The starting design is a nanobody modelled against a bacterial toxin, or possibly a single domain of one.

Target sequence: MRELHQPARKHYQRDRLDDKAVLHAAEHVLNSRPLDDEDDPRRWLMIGVDPAGRLLEVVSLIFDDGYELIIHAMKARSQHLTDL

Starting nanobody sequence: QVQLVESGGGPVEAGGSLRLSCAASGRTSSNYVMAWFRQAPGKEREFLSVLRVRLNVTSIADSVKGRFTMSRDPAKITVYLQMNGLKPEDTAVYYCAARNMGKFRNLRNPENYDDWGQGTQVTVSS

Residues are numbered sequentially along each chain, without an antibody scheme. Every structure here, and every gain, loss or tie, is estimated by computation rather than measured.

The binder uses all three of its CDR loops. CDR1 hydrogen-bonds to the target's Glu27 and Gly66. CDR2 reaches a helix and neighbouring strands, where the binder's Arg52, Leu55 and Val57 gather around the target's Trp44. CDR3 lies against the target's Ile62 and its acidic loop residues Asp40 and Asp64.

## Step 1: Gly102

Problem: The binder's Gly102, in CDR3, only grazes the target's Asp64 and Gly66. What does G102R do so near an acid?

Solution: It is predicted to impair binding severely, and no reliable pose emerges. Arginine may be too large here, or the loop may need a backbone shape that glycine allows.

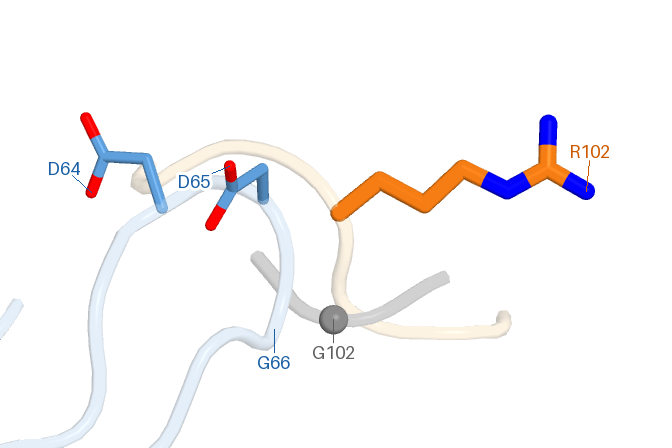
G102R overlaid on the earlier pose near Asp64, Asp65 and Gly66, with the old side chain gray, the new one orange and target residues blue. Throughout, dashed lines are the polar contacts of just the one model drawn; the text goes by what most predictions agree on, which may be fewer bonds.

## Step 2: Arg105

Problem: In CDR3, the binder's Arg105 rests against the target's Asp40 and Asp64, forming a salt bridge with the latter. How does R105Y fare?

Solution: The variant is far inferior by the score and cannot be placed with confidence. Tyrosine can pack and hydrogen-bond, but it lacks the positive charge that probably suits these acidic loops.

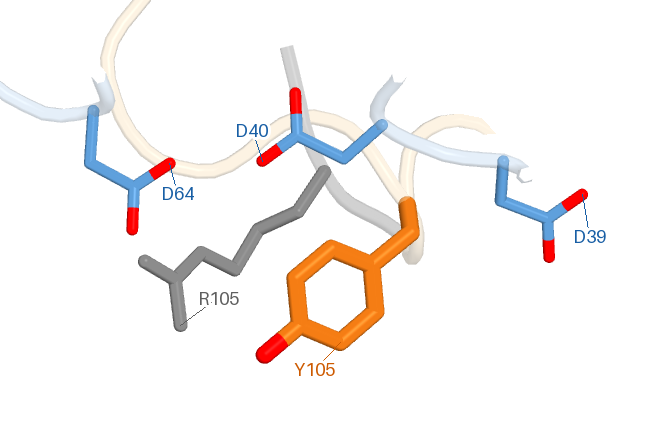
R105Y overlaid on the earlier pose near the target's Asp39, Asp40 and Asp64.

## Step 3: Arg105 again

Problem: R105L puts a smaller, aliphatic side chain where arginine meets the target's Asp40 and Asp64. What follows?

Solution: This replacement is expected to hurt badly, and the pose becomes uncertain. Leucine and tyrosine differ in shape but both give up the salt bridge, which suggests that charge matters.

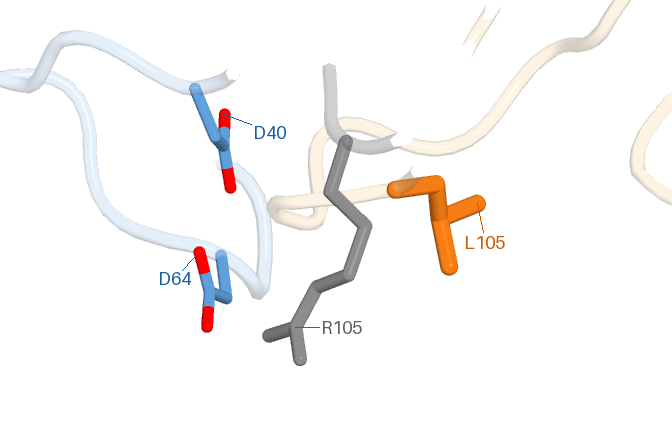
R105L overlaid on the earlier pose beside the target's Asp40 and Asp64.

## Step 4: Phe104

Problem: The ring of the binder's Phe104, in CDR3, leans on the target's Ile62. What is the effect of F104G?

Solution: The variant is predicted to bind much more weakly, with no dependable pose. Glycine presumably uncovers a hydrophobic surface and may also loosen the loop.

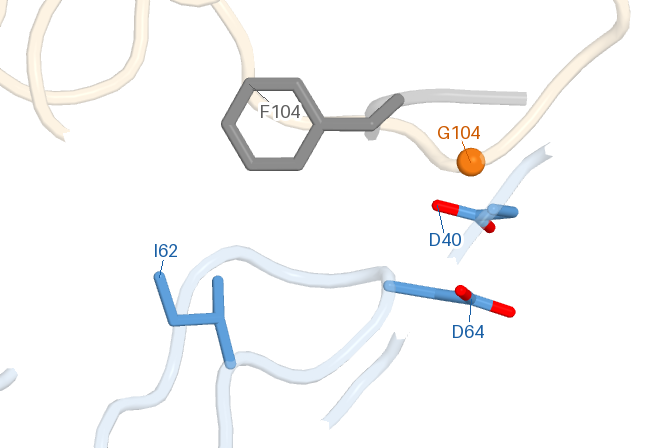
F104G overlaid on the earlier pose near the target's Asp40, Ile62 and Asp64.

## Step 5: Arg54

Problem: The binder's Arg54, in CDR2, forms a salt bridge with the target's Glu68, hydrogen-bonds to the Ala26 backbone and lies along Glu27. It also sits near a like charge, the target's Arg2. What does R54L bring?

Solution: By the score it is far inferior, and the complex is unresolved. Leucine can make neither polar bond, a loss that likely outweighs any relief from repulsion.

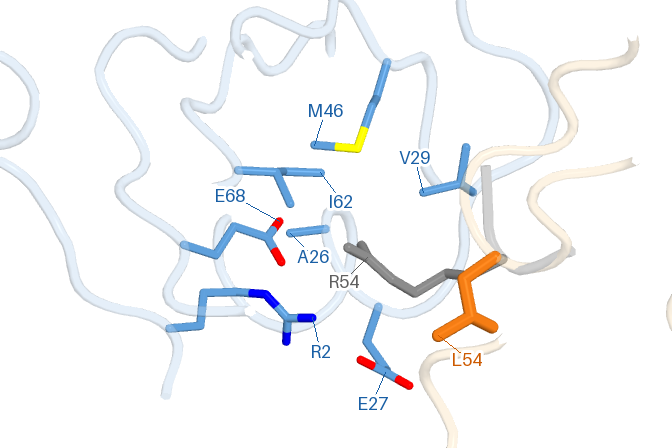
R54L overlaid on the earlier pose among the target's Arg2, Ala26, Glu27 and Glu68.

## Step 6: Ser30

Problem: In CDR1, the binder's Ser30 hydrogen-bonds to Glu27 on a target helix. How does S30R compare?

Solution: It is predicted to impair binding. The hydrogen bond disappears, and the new arginine lands near the target's Arg2 without pairing with Glu27. An attraction seems to have been traded for a repulsion.

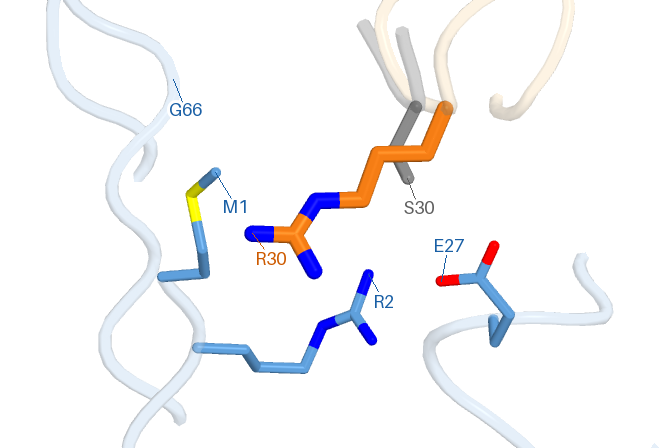
S30R with the target's Met1, Arg2, Glu27 and Gly66.

## Step 7: Ser30 again

Problem: S30K offers the target's Glu27 a flexible amine in place of serine's hydroxyl. What happens?

Solution: Much weaker binding is predicted, and no trustworthy pose is found. Lysine and arginine are both long and positive, probably a poor match for a spot so close to the target's Arg2.

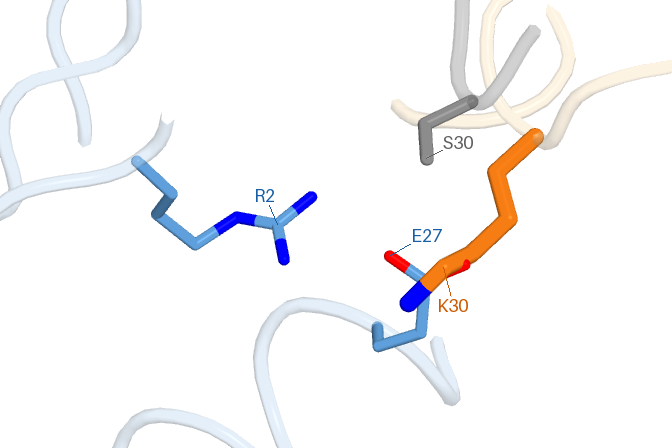
S30K overlaid on the earlier pose near the target's Arg2 and Glu27.

## Step 8: Leu55

Problem: The binder's Leu55, in CDR2, nestles against the target's Trp44, Met46 and Ile62, while its backbone hydrogen-bonds to Ser32. Where does L55S lead?

Solution: It is expected to hurt greatly, leaving the pose in doubt. Serine could in principle keep the backbone bond, so the likelier loss is the covering of this hydrophobic patch.

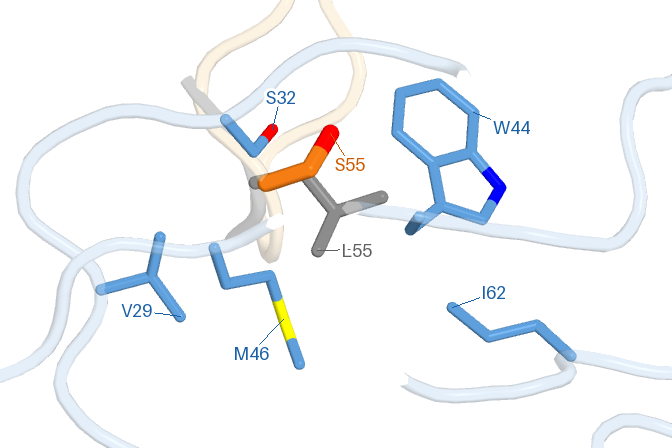
L55S overlaid on the earlier pose by the target's Ser32, Trp44, Met46 and Ile62.

## Step 9: Asn31

Problem: The binder's Asn31, in CDR1, hydrogen-bonds to the backbone of the target's Gly66. What comes of N31L?

Solution: The replacement is predicted to impair binding heavily, and the binder finds no convincing placement. Leucine is close to asparagine in size, but its side chain cannot hydrogen-bond, which may be the difference.

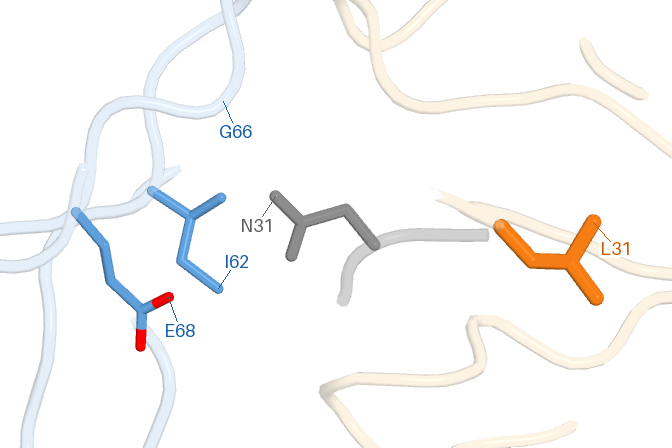
N31L overlaid on the earlier pose near the target's Ile62, Gly66 and Glu68.

## Step 10: Arg54 again

Problem: R54Y places a ring and a hydroxyl where arginine engages the target's Ala26, Glu27 and Glu68. How does it do?

Solution: Far weaker binding is predicted, without a reliable pose. Tyrosine can donate a hydrogen bond, but its rigid, neutral ring probably cannot reproduce arginine's links to both helix and strand.

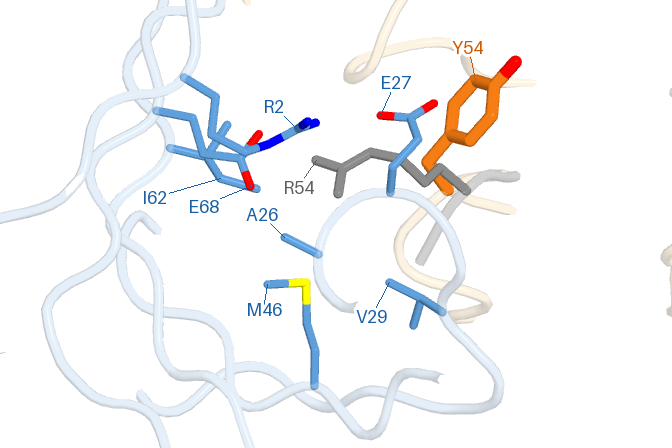
R54Y overlaid on the earlier pose among the target's Arg2, Ala26, Glu27 and Glu68.

## Step 11: Arg54 and lysine

Problem: R54K keeps a positive charge at the position that bonds to the target's Glu68 and Ala26. What is the result?

Solution: This too is far inferior by the score, with an uncertain pose. Charge alone appears insufficient. Arginine's broad guanidinium group can donate hydrogen bonds to separate partners in a way that the shorter lysine may not match.

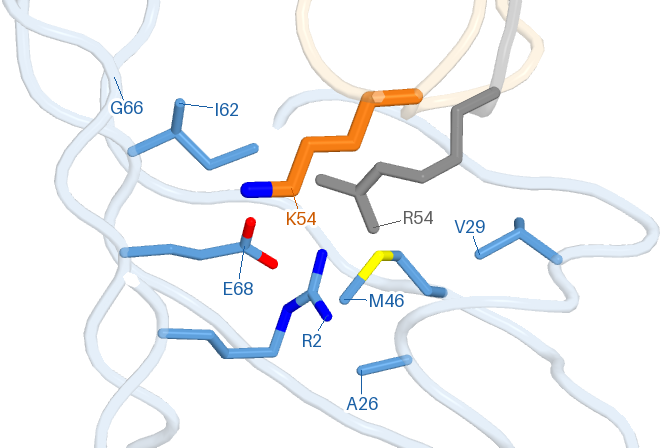
R54K overlaid on the earlier pose among the target's Arg2, Ala26, Gly66 and Glu68.

## Step 12: Leu55 again

Problem: With L55T, a branched residue bearing a methyl and a hydroxyl takes leucine's place against the target's Trp44, Met46 and Ile62. How does it fare?

Solution: A large loss of binding is predicted, and the complex does not settle. Like serine, threonine is probably too short and polar for this patch.

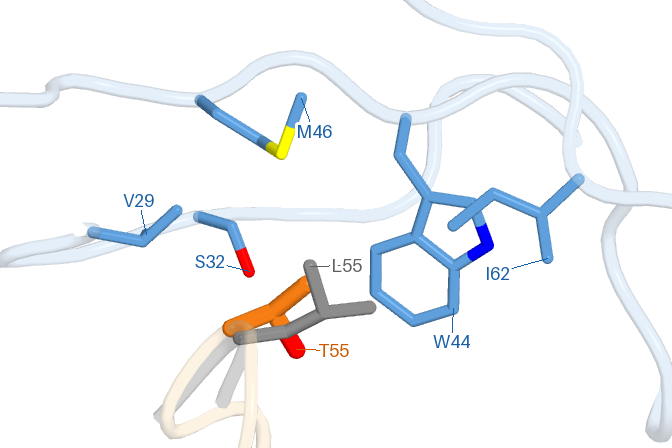
L55T overlaid on the earlier pose by the target's Ser32, Trp44, Met46 and Ile62.

## Step 13: Asn31 again

Problem: N31E substitutes an acid for the amide that bonds to the target's Gly66 backbone. What does that do?

Solution: It is expected to hurt considerably, and the pose is unreliable. Neither glutamate nor leucine has a side-chain hydrogen-bond donor, which may explain both results. The target's nearby Glu68 could also repel an acid.

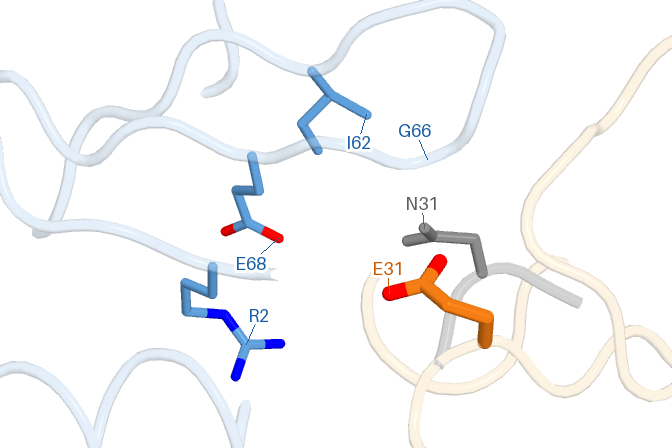
N31E with the target's Arg2, Ile62, Gly66 and Glu68.

## Step 14: Val57

Problem: The binder's Val57, in CDR2, sits against the target's Trp44. What is the effect of trimming it with V57A?

Solution: The replacement is predicted to improve binding, and the variant becomes the running best. Alanine still touches Trp44. Over in CDR3, the binder's Arg105 now meets the target's Arg42, and the binder's Arg108 gains a salt bridge with the target's Asp39. The smaller side chain may let the nanobody settle a little differently.

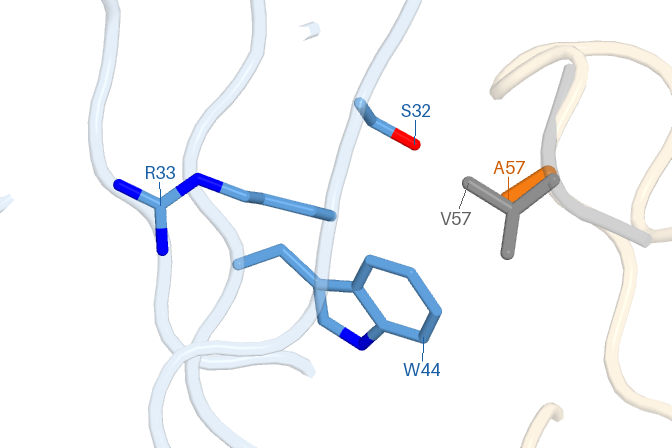
V57A with the target's Ser32, Arg33 and Trp44.

## Step 15: Asn106

Problem: In the running best, the binder's Asn106 in CDR3 hydrogen-bonds through its backbone to the target's Asp40. What does adding N106Y change?

Solution: The two designs are about level by the score, so the replacement is not kept. Tyrosine only brushes Asp40. The binder's Phe104 loses contact with the target's Ile62, and the binder's Arg105 loses its packing and a salt bridge with Asp40. The contacts do not explain why these losses cost so little.

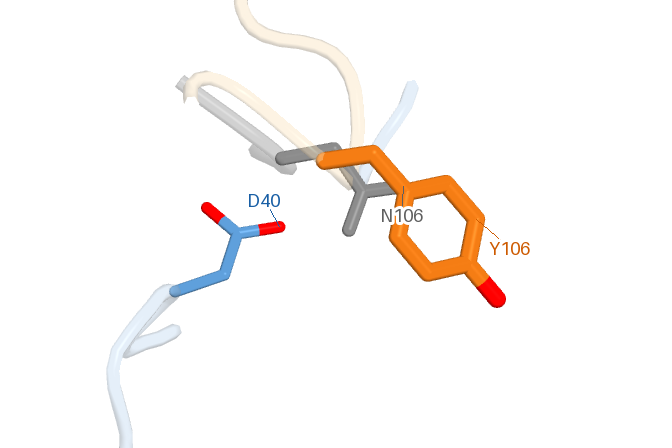
N106Y beside the target's Asp40.

## Step 16: Lys103

Problem: The binder's Lys103, in CDR3, lies against the target's Asp64. What happens when K103G is made in the running best?

Solution: The variant is predicted to bind much more tightly and takes over as the running best, with V57A retained. Gly103 forms a backbone-to-backbone hydrogen bond with Asp64. The binder's Arg105 gains contact with the target's Pro41 and stops packing against Asp64, though their salt bridge remains. The binder's Asn56 loses a hydrogen bond to the target's Asn31.

Lysine had no salt bridge with Asp64 to give up, and glycine's small size and flexibility plausibly let the two backbones meet.

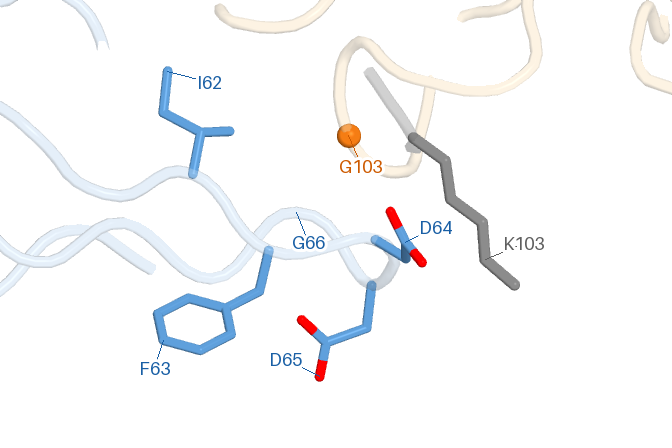
K103G with the target's Ile62, Phe63, Asp64, Asp65 and Gly66.

## Step 17: Arg54 and glycine

Problem: The binder's Arg54 still engages the target's Ala26, Glu27 and Glu68, close to Arg2. How does R54G compare with the running best?

Solution: It is predicted to impair binding sharply, and no credible pose remains. Taken with leucine, tyrosine and lysine, glycine suggests that this site needs arginine's combination of reach, charge and hydrogen bonding.

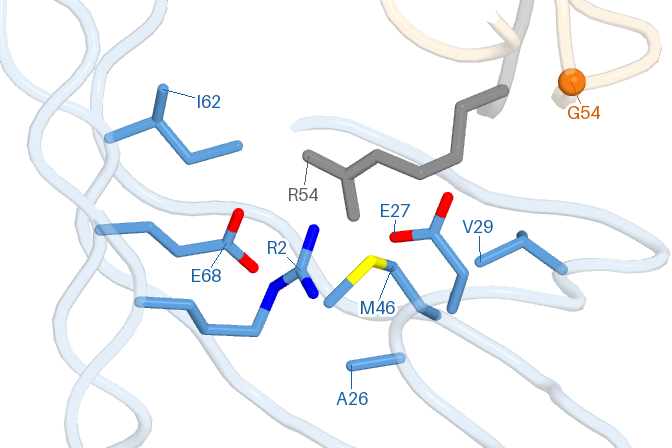
R54G overlaid on the earlier pose among the target's Arg2, Ala26, Glu27 and Glu68.

## Step 18: Asn56

Problem: In CDR2, the binder's Asn56 hydrogen-bonds to the backbone of the target's Leu30, on a strand. What follows from N56G?

Solution: The variant is far inferior by the score, and its placement is doubtful. Removing the amide probably costs that bond, and added flexibility could unsettle the binder's neighbouring Arg54 and Leu55.

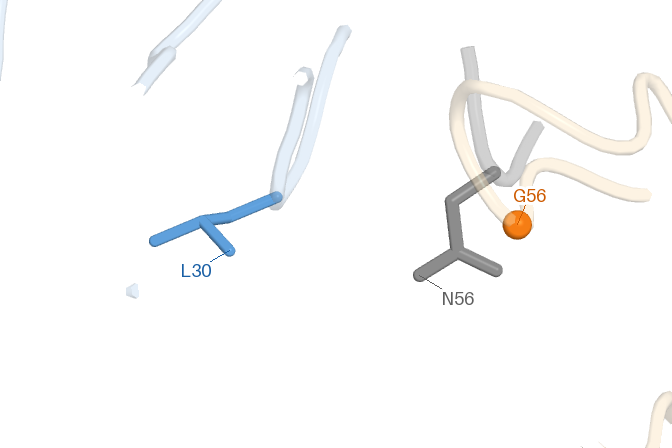
N56G overlaid on the earlier pose beside the target's Leu30.

## Step 19: Pro110

Problem: The binder's Pro110, in CDR3, has no lasting contact with the target. What does P110A do?

Solution: Predicted binding is essentially unchanged, and the running best stays as it is. Alanine also makes no steady contact, and the loop apparently tolerates losing proline's rigidity.

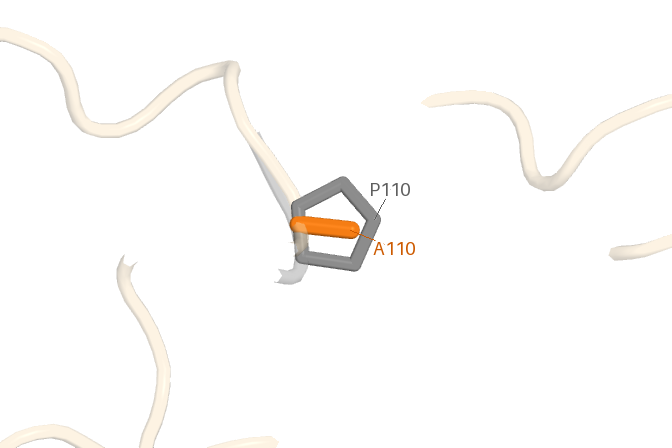
P110A, with no target residue close enough to be drawn.

## What this target wants

The overall best design is V57A+K103G. It is far superior to the start by the score, and its interface is modelled with confidence.

Final nanobody sequence: QVQLVESGGGPVEAGGSLRLSCAASGRTSSNYVMAWFRQAPGKEREFLSVLRVRLNATSIADSVKGRFTMSRDPAKITVYLQMNGLKPEDTAVYYCAARNMGGFRNLRNPENYDDWGQGTQVTVSS

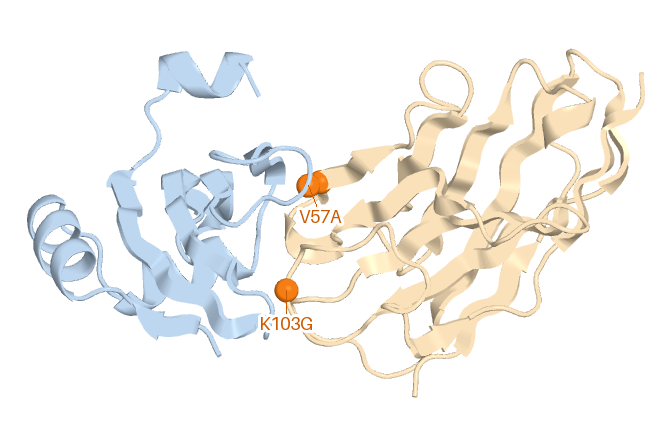
The final complex, with the target pale blue, the binder pale orange and the side chains that differ from the start as orange spheres.

In CDR1, the predictions favor small, neutral hydrogen-bonding residues: the binder's Ser30 for the target's Glu27, and the binder's Asn31 for the Gly66 backbone.

In CDR2, they favor arginine at 54 to link the target's Glu68 and Ala26, hydrophobic leucine at 55 over Trp44 and Met46, and asparagine at 56 for the Leu30 backbone. At 57, alanine is preferred to valine against Trp44. The binder's Arg52 also touches that ring but is untested.

In CDR3, they favor glycine at 102 and at 103, where the backbone bonds to the target's Asp64. They also favor phenylalanine at 104 against Ile62, and arginine at 105 between Asp40 and Asp64. Positions 106 and 110 each tolerate the one replacement tried.

The predictions argue against long positive side chains at 30, arginine at 102, leucine or an acid at 31, small polar residues at 55, neutral residues at 105, and glycine at 56 or 104. They also argue against replacing Arg54, even with lysine. The modelled gains come from shrinking selected side chains while leaving these anchors in place.